The target is a DUF4440 domain-containing protein from Cytophagales.

Target sequence: MTAIQEVEQLERQRFAAQISKDYAVLEKIFADDLVYTHSNGHQDSKASYIASIRAGQSRYDQVDIEALSIRPYNDERTALVNGTVRIDLGPGPDGQPLTTRIKYAVVYIKNPQGWQLVLWHAQKQAS

Starting nanobody, numbered sequentially: EVQLVESGGGLVQAGGSLRLSCAASGSIFSIDIMGWYRQAPGKQRVVVASIEDDGSILYSNSVKGRFTISRDNAKNTVYLQMNSLKPEDTAVYYCWLFTESQGLYWGQGTQVTVSS

Structure prediction before any mutation:
Amino acid sequence: MTAIQEVEQLERQRFAAQISKDYAVLEKIFADDLVYTHSNGHQDSKASYIASIRAGQSRYDQVDIEALSIRPYNDERTALVNGTVRIDLGPGPDGQPLTTRIKYAVVYIKNPQGWQLVLWHAQKQAS
Amino acid sequence: EVQLVESGGGLVQAGGSLRLSCAASGSIFSIDIMGWYRQAPGKQRVVVASIEDDGSILYSNSVKGRFTISRDNAKNTVYLQMNSLKPEDTAVYYCWLFTESQGLYWGQGTQVTVSS
């Protein structure tokens, strides 16, 4: 597989693991020095982010990736990802779903063990 | 674990008012959106109002002008002031919240009954 294909597979696996609470997958994908910046500016480490998922009674039924751009650098040892996800929050007031969108950037670094996510940075979309 | 506790429901005559409150407790890191659903007998649950951490608010058309949502971010608490209540507002009202890392949570609900 190409670097783009490998990183796309990991990005999709990461979102799926957040939904299913597959901590073994999250522990493998996240680098130990991860900085996770949420759309409201709150920051987590790998440990505190996984703890937040573990603490949740998540009813996180669906995350749809609406856009995904993957750009490899450094002889395919670094990959920058820009994405947009849509999250359904339930039935809205006009029979339309209430949704929220998050634009984000991530950085993957290829180590001897494979690709790991070292940075997540989300941006809240203006309403 | 995250817990949402609604209060302030009850029985009220048409034209009356009620104030719902909902406190979130437990292992909560950051709350992006809080809100209220309602589910009337025989109907689907629908969003009544939502409020984001930046103060952005959404109302359903059926409650706009009569209901006011507010939140206290320091207390992880959301409020719904319900004025000019109608029998059509009779429902179980569920508090909910959304966090980017923890997803969606709902409470057990509080009954609001508006008599004609």

All structures and binding changes described here are computational predictions, not laboratory measurements.

## Step 1: F98T

Introduced into the starting design, the first parent, F98T produces a predicted loss in binding. The edit replaces a CDR3 aromatic ring with a small polar side chain, but neither design docks reliably enough for contacts to explain the loss.

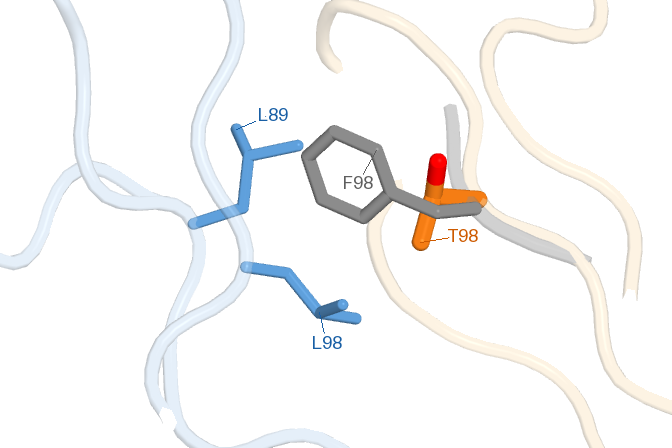
F98T (old side chain gray, new orange) near target Leu89 and Leu98 (blue), with the parent superimposed on the variant's pose. These views use one predicted model apiece and draw its polar contacts as dashes; the text counts only contacts that most of the models share.

## Step 2: S101W and L104W

With S101W and L104W in place, the binder roughly matches the parent in predicted binding. Two bulky rings in CDR3 leave the pose unresolved, and neither is kept.

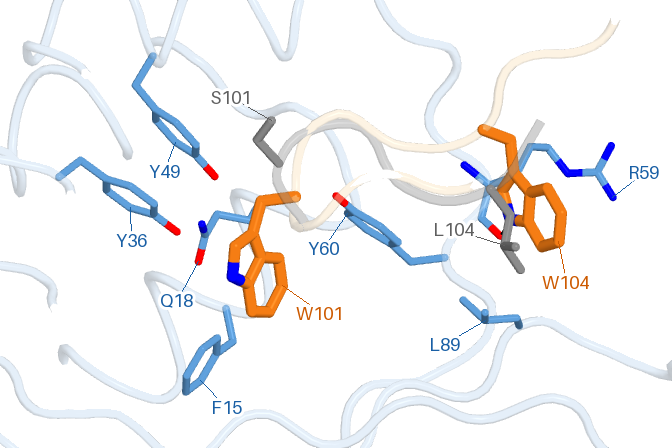
S101W and L104W, with target Tyr36, Arg59, Tyr60 and Leu89.

## Step 3: F98N and Y105V

Together, F98N and Y105V push predicted binding downward. CDR3 loses two aromatic side chains, but without a dependable pose the cause remains open.

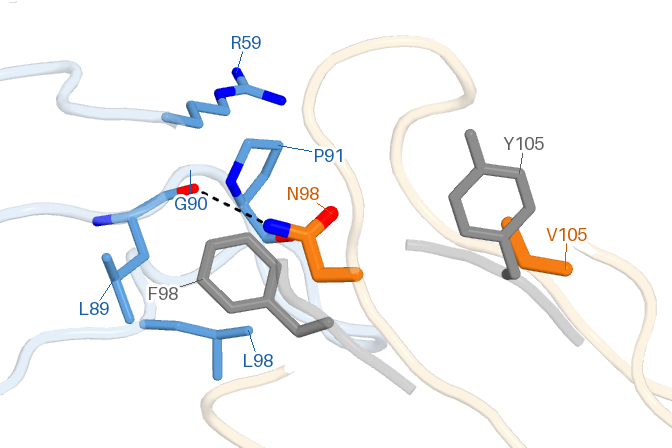
F98N and Y105V near target Arg59, Leu89 and Leu98, with the parent superimposed on the variant's pose.

## Step 4: F29S and S56R

In the F29S and S56R variant, predicted recognition of the target is essentially unchanged. Removing a CDR1 ring and adding a CDR2 positive charge yields no defined interface, and the parent stays.

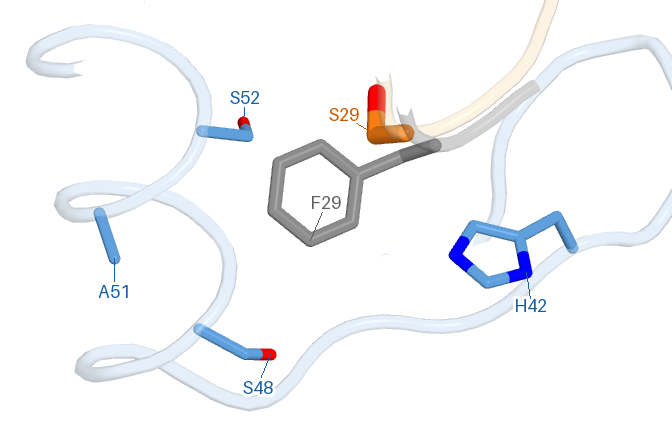
F29S, with target His42, Ser48, Ala51 and Ser52.

## Step 5: F29Y and L104I

Relative to the parent, F29Y and L104I give an about equivalent binder in the prediction. These conservative CDR1 and CDR3 edits leave the docking uncertain and are dropped.

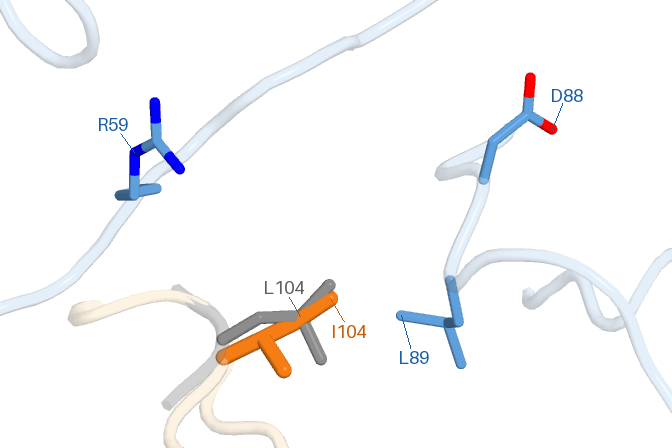
L104I, with target Arg59, Asp88 and Leu89.

## Step 6: L58F and Q102L

The L58F and Q102L variant is predicted to bind far more strongly than the parent and replaces it. A well-defined pose appears: Phe58 in CDR2 rests on target Leu98, while Leu102 in CDR3 grazes target Ser52 and Ser58. Added nonpolar surface may help seat the binder, though neither edit can be credited alone.

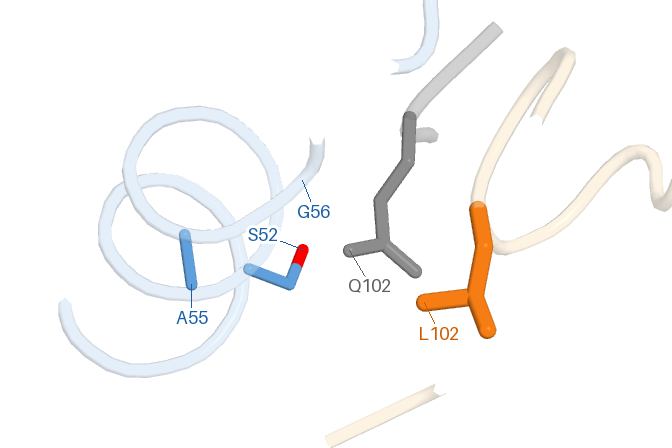
Q102L, with target Ser52, Ala55 and Gly56.

## Step 7: L104G and Y105F

Introduced into the parent, L104G and Y105F produce a large predicted loss in binding, and the pose becomes uncertain. In the parent, Leu104 lies against target Leu89 and shares a backbone hydrogen bond with target Arg59, while Tyr105 covers target Gly56. Glycine removes a packing side chain and loosens the backbone, a plausible cause, although the missing tyrosine hydroxyl may contribute.

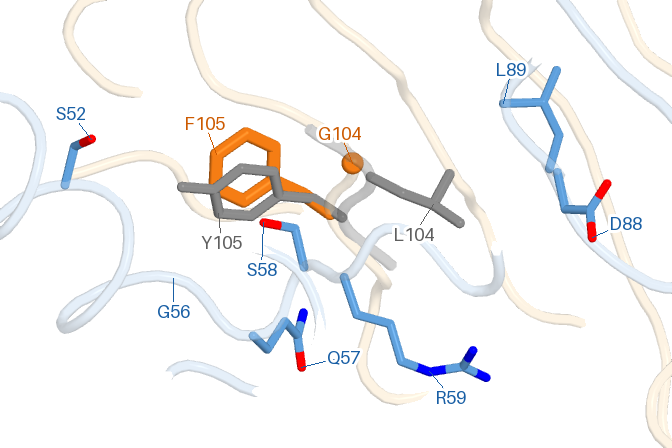
L104G and Y105F near target Gly56, Arg59 and Leu89, with the variant superimposed on the parent's pose.

## Step 8: S56G and F98R

With S56G and F98R in place, the binder falls far below the parent in predicted binding and no longer docks reliably. Binder Ser56 only brushes target Ser127, whereas Phe98 sits against target Tyr60, Ile87, Leu89 and Thr100. A charged arginine probably suits this largely nonpolar patch poorly.

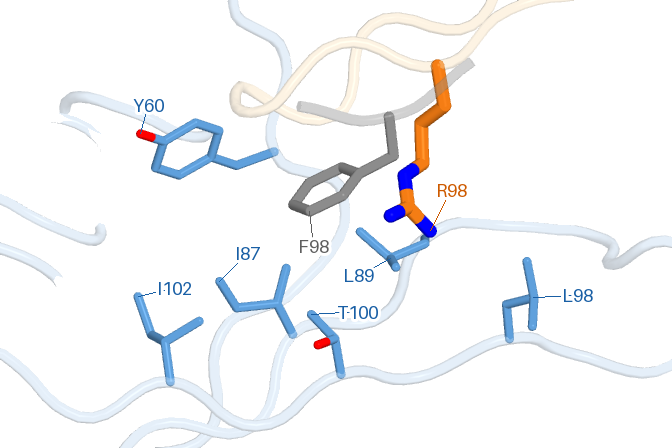
F98R, with target Tyr60, Ile87, Leu89 and Thr100.

## Step 9: F58V and G103L

Together, F58V and G103L lower predicted binding. Binder residue 58 trades target Leu98 for Pro93 and Asp94, and residue 103 trades a marginal contact with target Tyr60 for packing on target Ile53. Among other changes, binder Asp32 gains a salt bridge to target Lys124, but binder Glu100 loses its hydrogen bond to target Trp120 and its contact with target Ile102. The rearrangement apparently costs more than it returns.

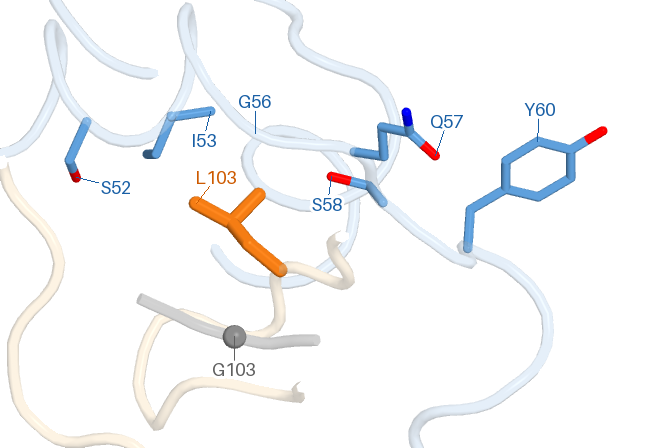
G103L, with target Ser52, Ile53 and Tyr60.

## Step 10: F98A and Y105H

In the F98A and Y105H variant, predicted recognition is far poorer, with no clear pose. Alanine cannot span the patch around target Ile87 and Leu89 as phenylalanine does. This fits the earlier losses at binder position 98, although replacing the tyrosine over target Gly56 may also matter.

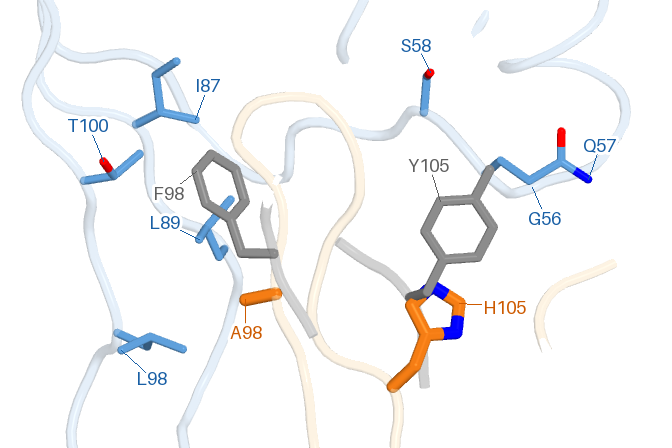
F98A and Y105H, with target Gly56, Ile87, Leu89 and Thr100.

## Step 11: Y105N

Relative to the parent, Y105N makes a far better predicted binder and is carried forward. Binder residue 105 now lies against target Arg59 instead of Gly56, and binder Ser101 gains a backbone hydrogen bond to target Ser58. The smaller polar side chain may let CDR3 settle more closely along this target loop.

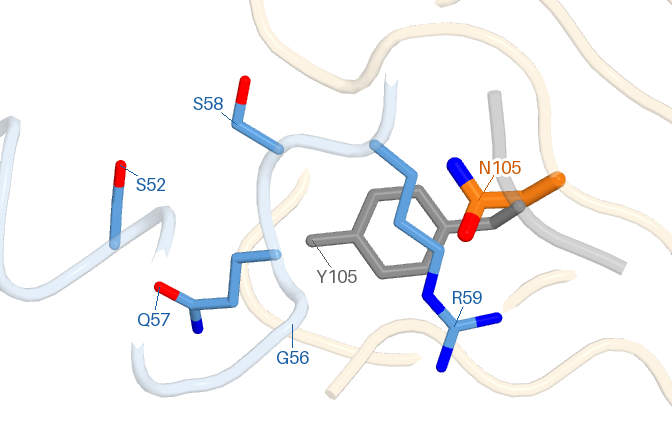
Y105N, with target Gly56, Gln57, Ser58 and Arg59.

## Step 12: L102I

The L102I variant is expected to bind about as strongly as the parent and is not kept. Both isomers touch target Gln57 and pair with the backbone of target Arg59, suggesting that branching matters little here. The backbone bond from binder Ser101 to target Ser58 disappears without evident cost.

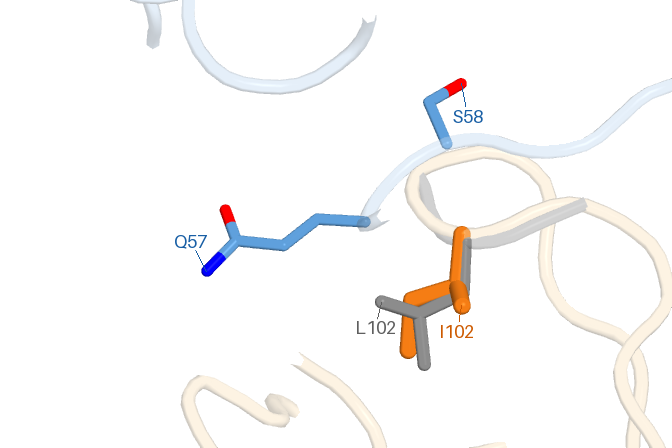
L102I, with target Gln57 and Ser58.

## Step 13: T99S and S101Q

Introduced into the parent, T99S and S101Q produce a predicted gain in binding, and both are retained. Binder Gln101 preserves serine's contact with target His38 and its hydrogen bonds to target Asn40 and Ser58, while also reaching target His42. Binder residue 99 still skims target Tyr60 but leaves target Ser39. Glutamine's longer reach is a plausible explanation, though the edits are not tested separately.

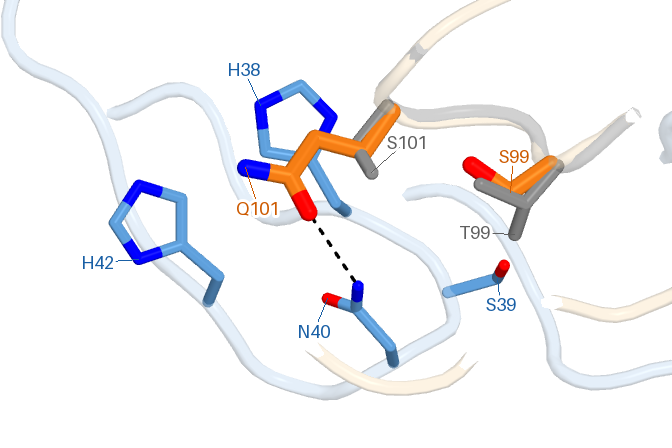
T99S and S101Q, with target His38, Ser39, Asn40 and His42.

## Step 14: S50R and S99R

With S50R and S99R in place, the binder is predicted to underperform the parent severely, and its placement becomes uncertain. The serines, in CDR2 and CDR3, make only glancing contact with target Leu98 and Tyr60, respectively. One or both sites may lack room for a long, charged side chain.

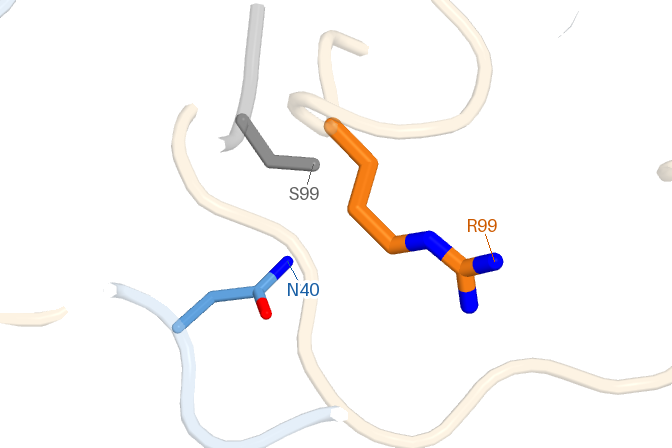
S99R, with target Asn40.

## Step 15: L102H

L102H leaves predicted binding about where it is, so leucine stays. Histidine preserves the backbone pairing with target Arg59 and adds a hydrogen bond to the backbone of target Gln57. Binder Glu1 and Val2 also gain backbone bonds along target Ala55 to Gln57. The contacts do not explain why these additions bring no benefit.

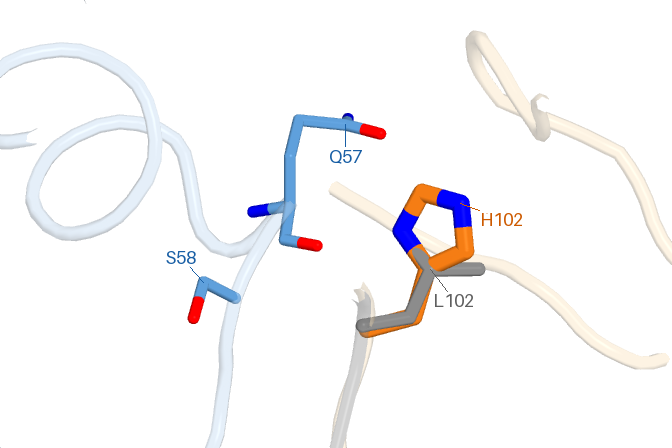
L102H, with target Gln57 and Ser58.

## Step 16: E52I and L104F

In the E52I and L104F variant, modelled recognition is far poorer and the pose shifts. CDR2 residue 52 loses its faint contact with target Ser127. Binder Phe104 still meets target Leu89, but its backbone pairs with target Ser58 instead of Arg59. New backbone bonds form nearby, yet framework Tyr37 loses target Leu89 and binder Ile33 loses target Thr100. The larger ring may push CDR3 out of register.

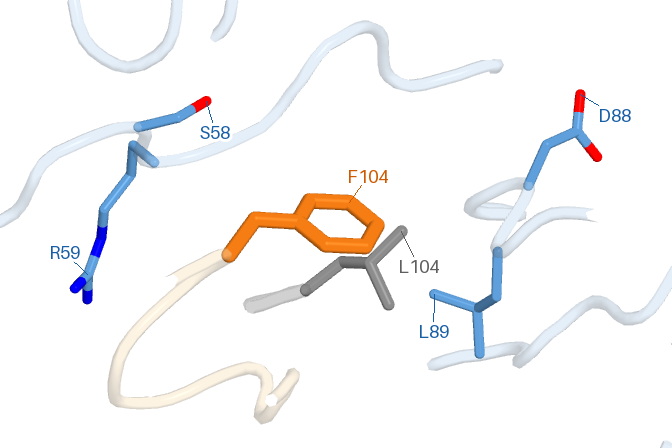
L104F, with target Ser58, Arg59, Asp88 and Leu89.

## Step 17: F29S and Q101S

Relative to the parent, F29S and Q101S make a far poorer predicted binder. Binder residue 29 keeps target His42 but loses Asn40, and residue 101 leaves target His38, Asn40, His42 and Ser58 for Tyr49 and Ser52. Binder Glu100 also stops packing against target Trp120, and binder Ser56 loses a hydrogen bond to target Ser127. Earlier parents dock with Ser101, so shortening both side chains together may be what releases this region.

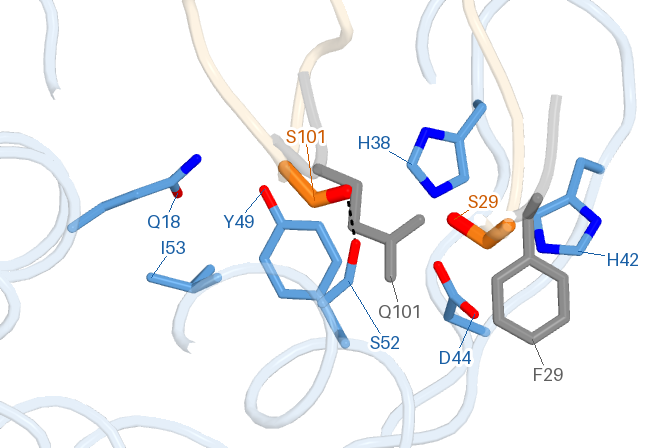
F29S and Q101S near target His38, His42, Tyr49 and Ser52, with the parent superimposed on the variant's pose.

## Final design and target preferences

The best design comes from step 13 and carries L58F, T99S, S101Q, Q102L and Y105N. It has a confidently modelled interface and is predicted to bind far better than the start.

Final sequence: EVQLVESGGGLVQAGGSLRLSCAASGSIFSIDIMGWYRQAPGKQRVVVASIEDDGSIFYSNSVKGRFTISRDNAKNTVYLQMNSLKPEDTAVYYCWLFSEQLGLNWGQGTQVTVSS

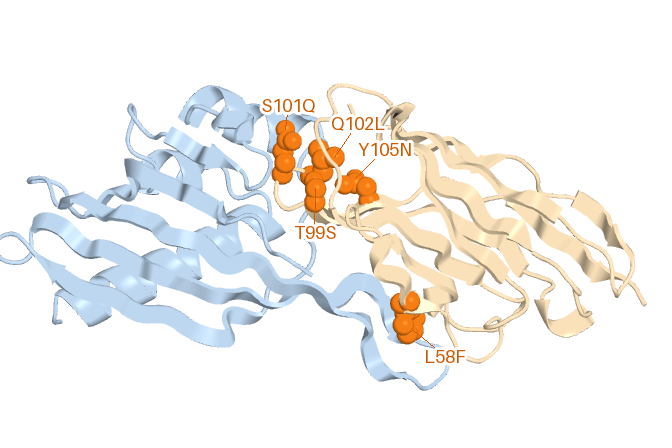
The final complex, with the target pale blue, the binder pale orange and side chains that differ from the start as orange spheres.

The predictions favor hydrophobic coverage of target Ile87, Leu89, Leu98 and Ile102, supplied by binder Phe58, Trp96, Phe98 and Leu104. Beside this patch they favor polar side chains with reach: binder Glu100 hydrogen-bonds to target His38 and Trp120, and binder Gln101 to target Asn40, with the binder's Phe29 ring alongside. Binder Asp32 and Asp53 pair their negative charges with target Lys124, and framework Tyr37 bonds to the backbone of target Leu89.

At target Arg59, the favored arrangement is backbone pairing through binder positions 102 and 104, with asparagine preferred over tyrosine at 105. Position 102 accepts leucine, isoleucine or histidine. The predictions disfavor replacing binder Phe98 and, on the evidence of paired edits only, glycine or phenylalanine at 104, arginines at 50 and 99, valine at 58 with leucine at 103, and serines at both 29 and 101.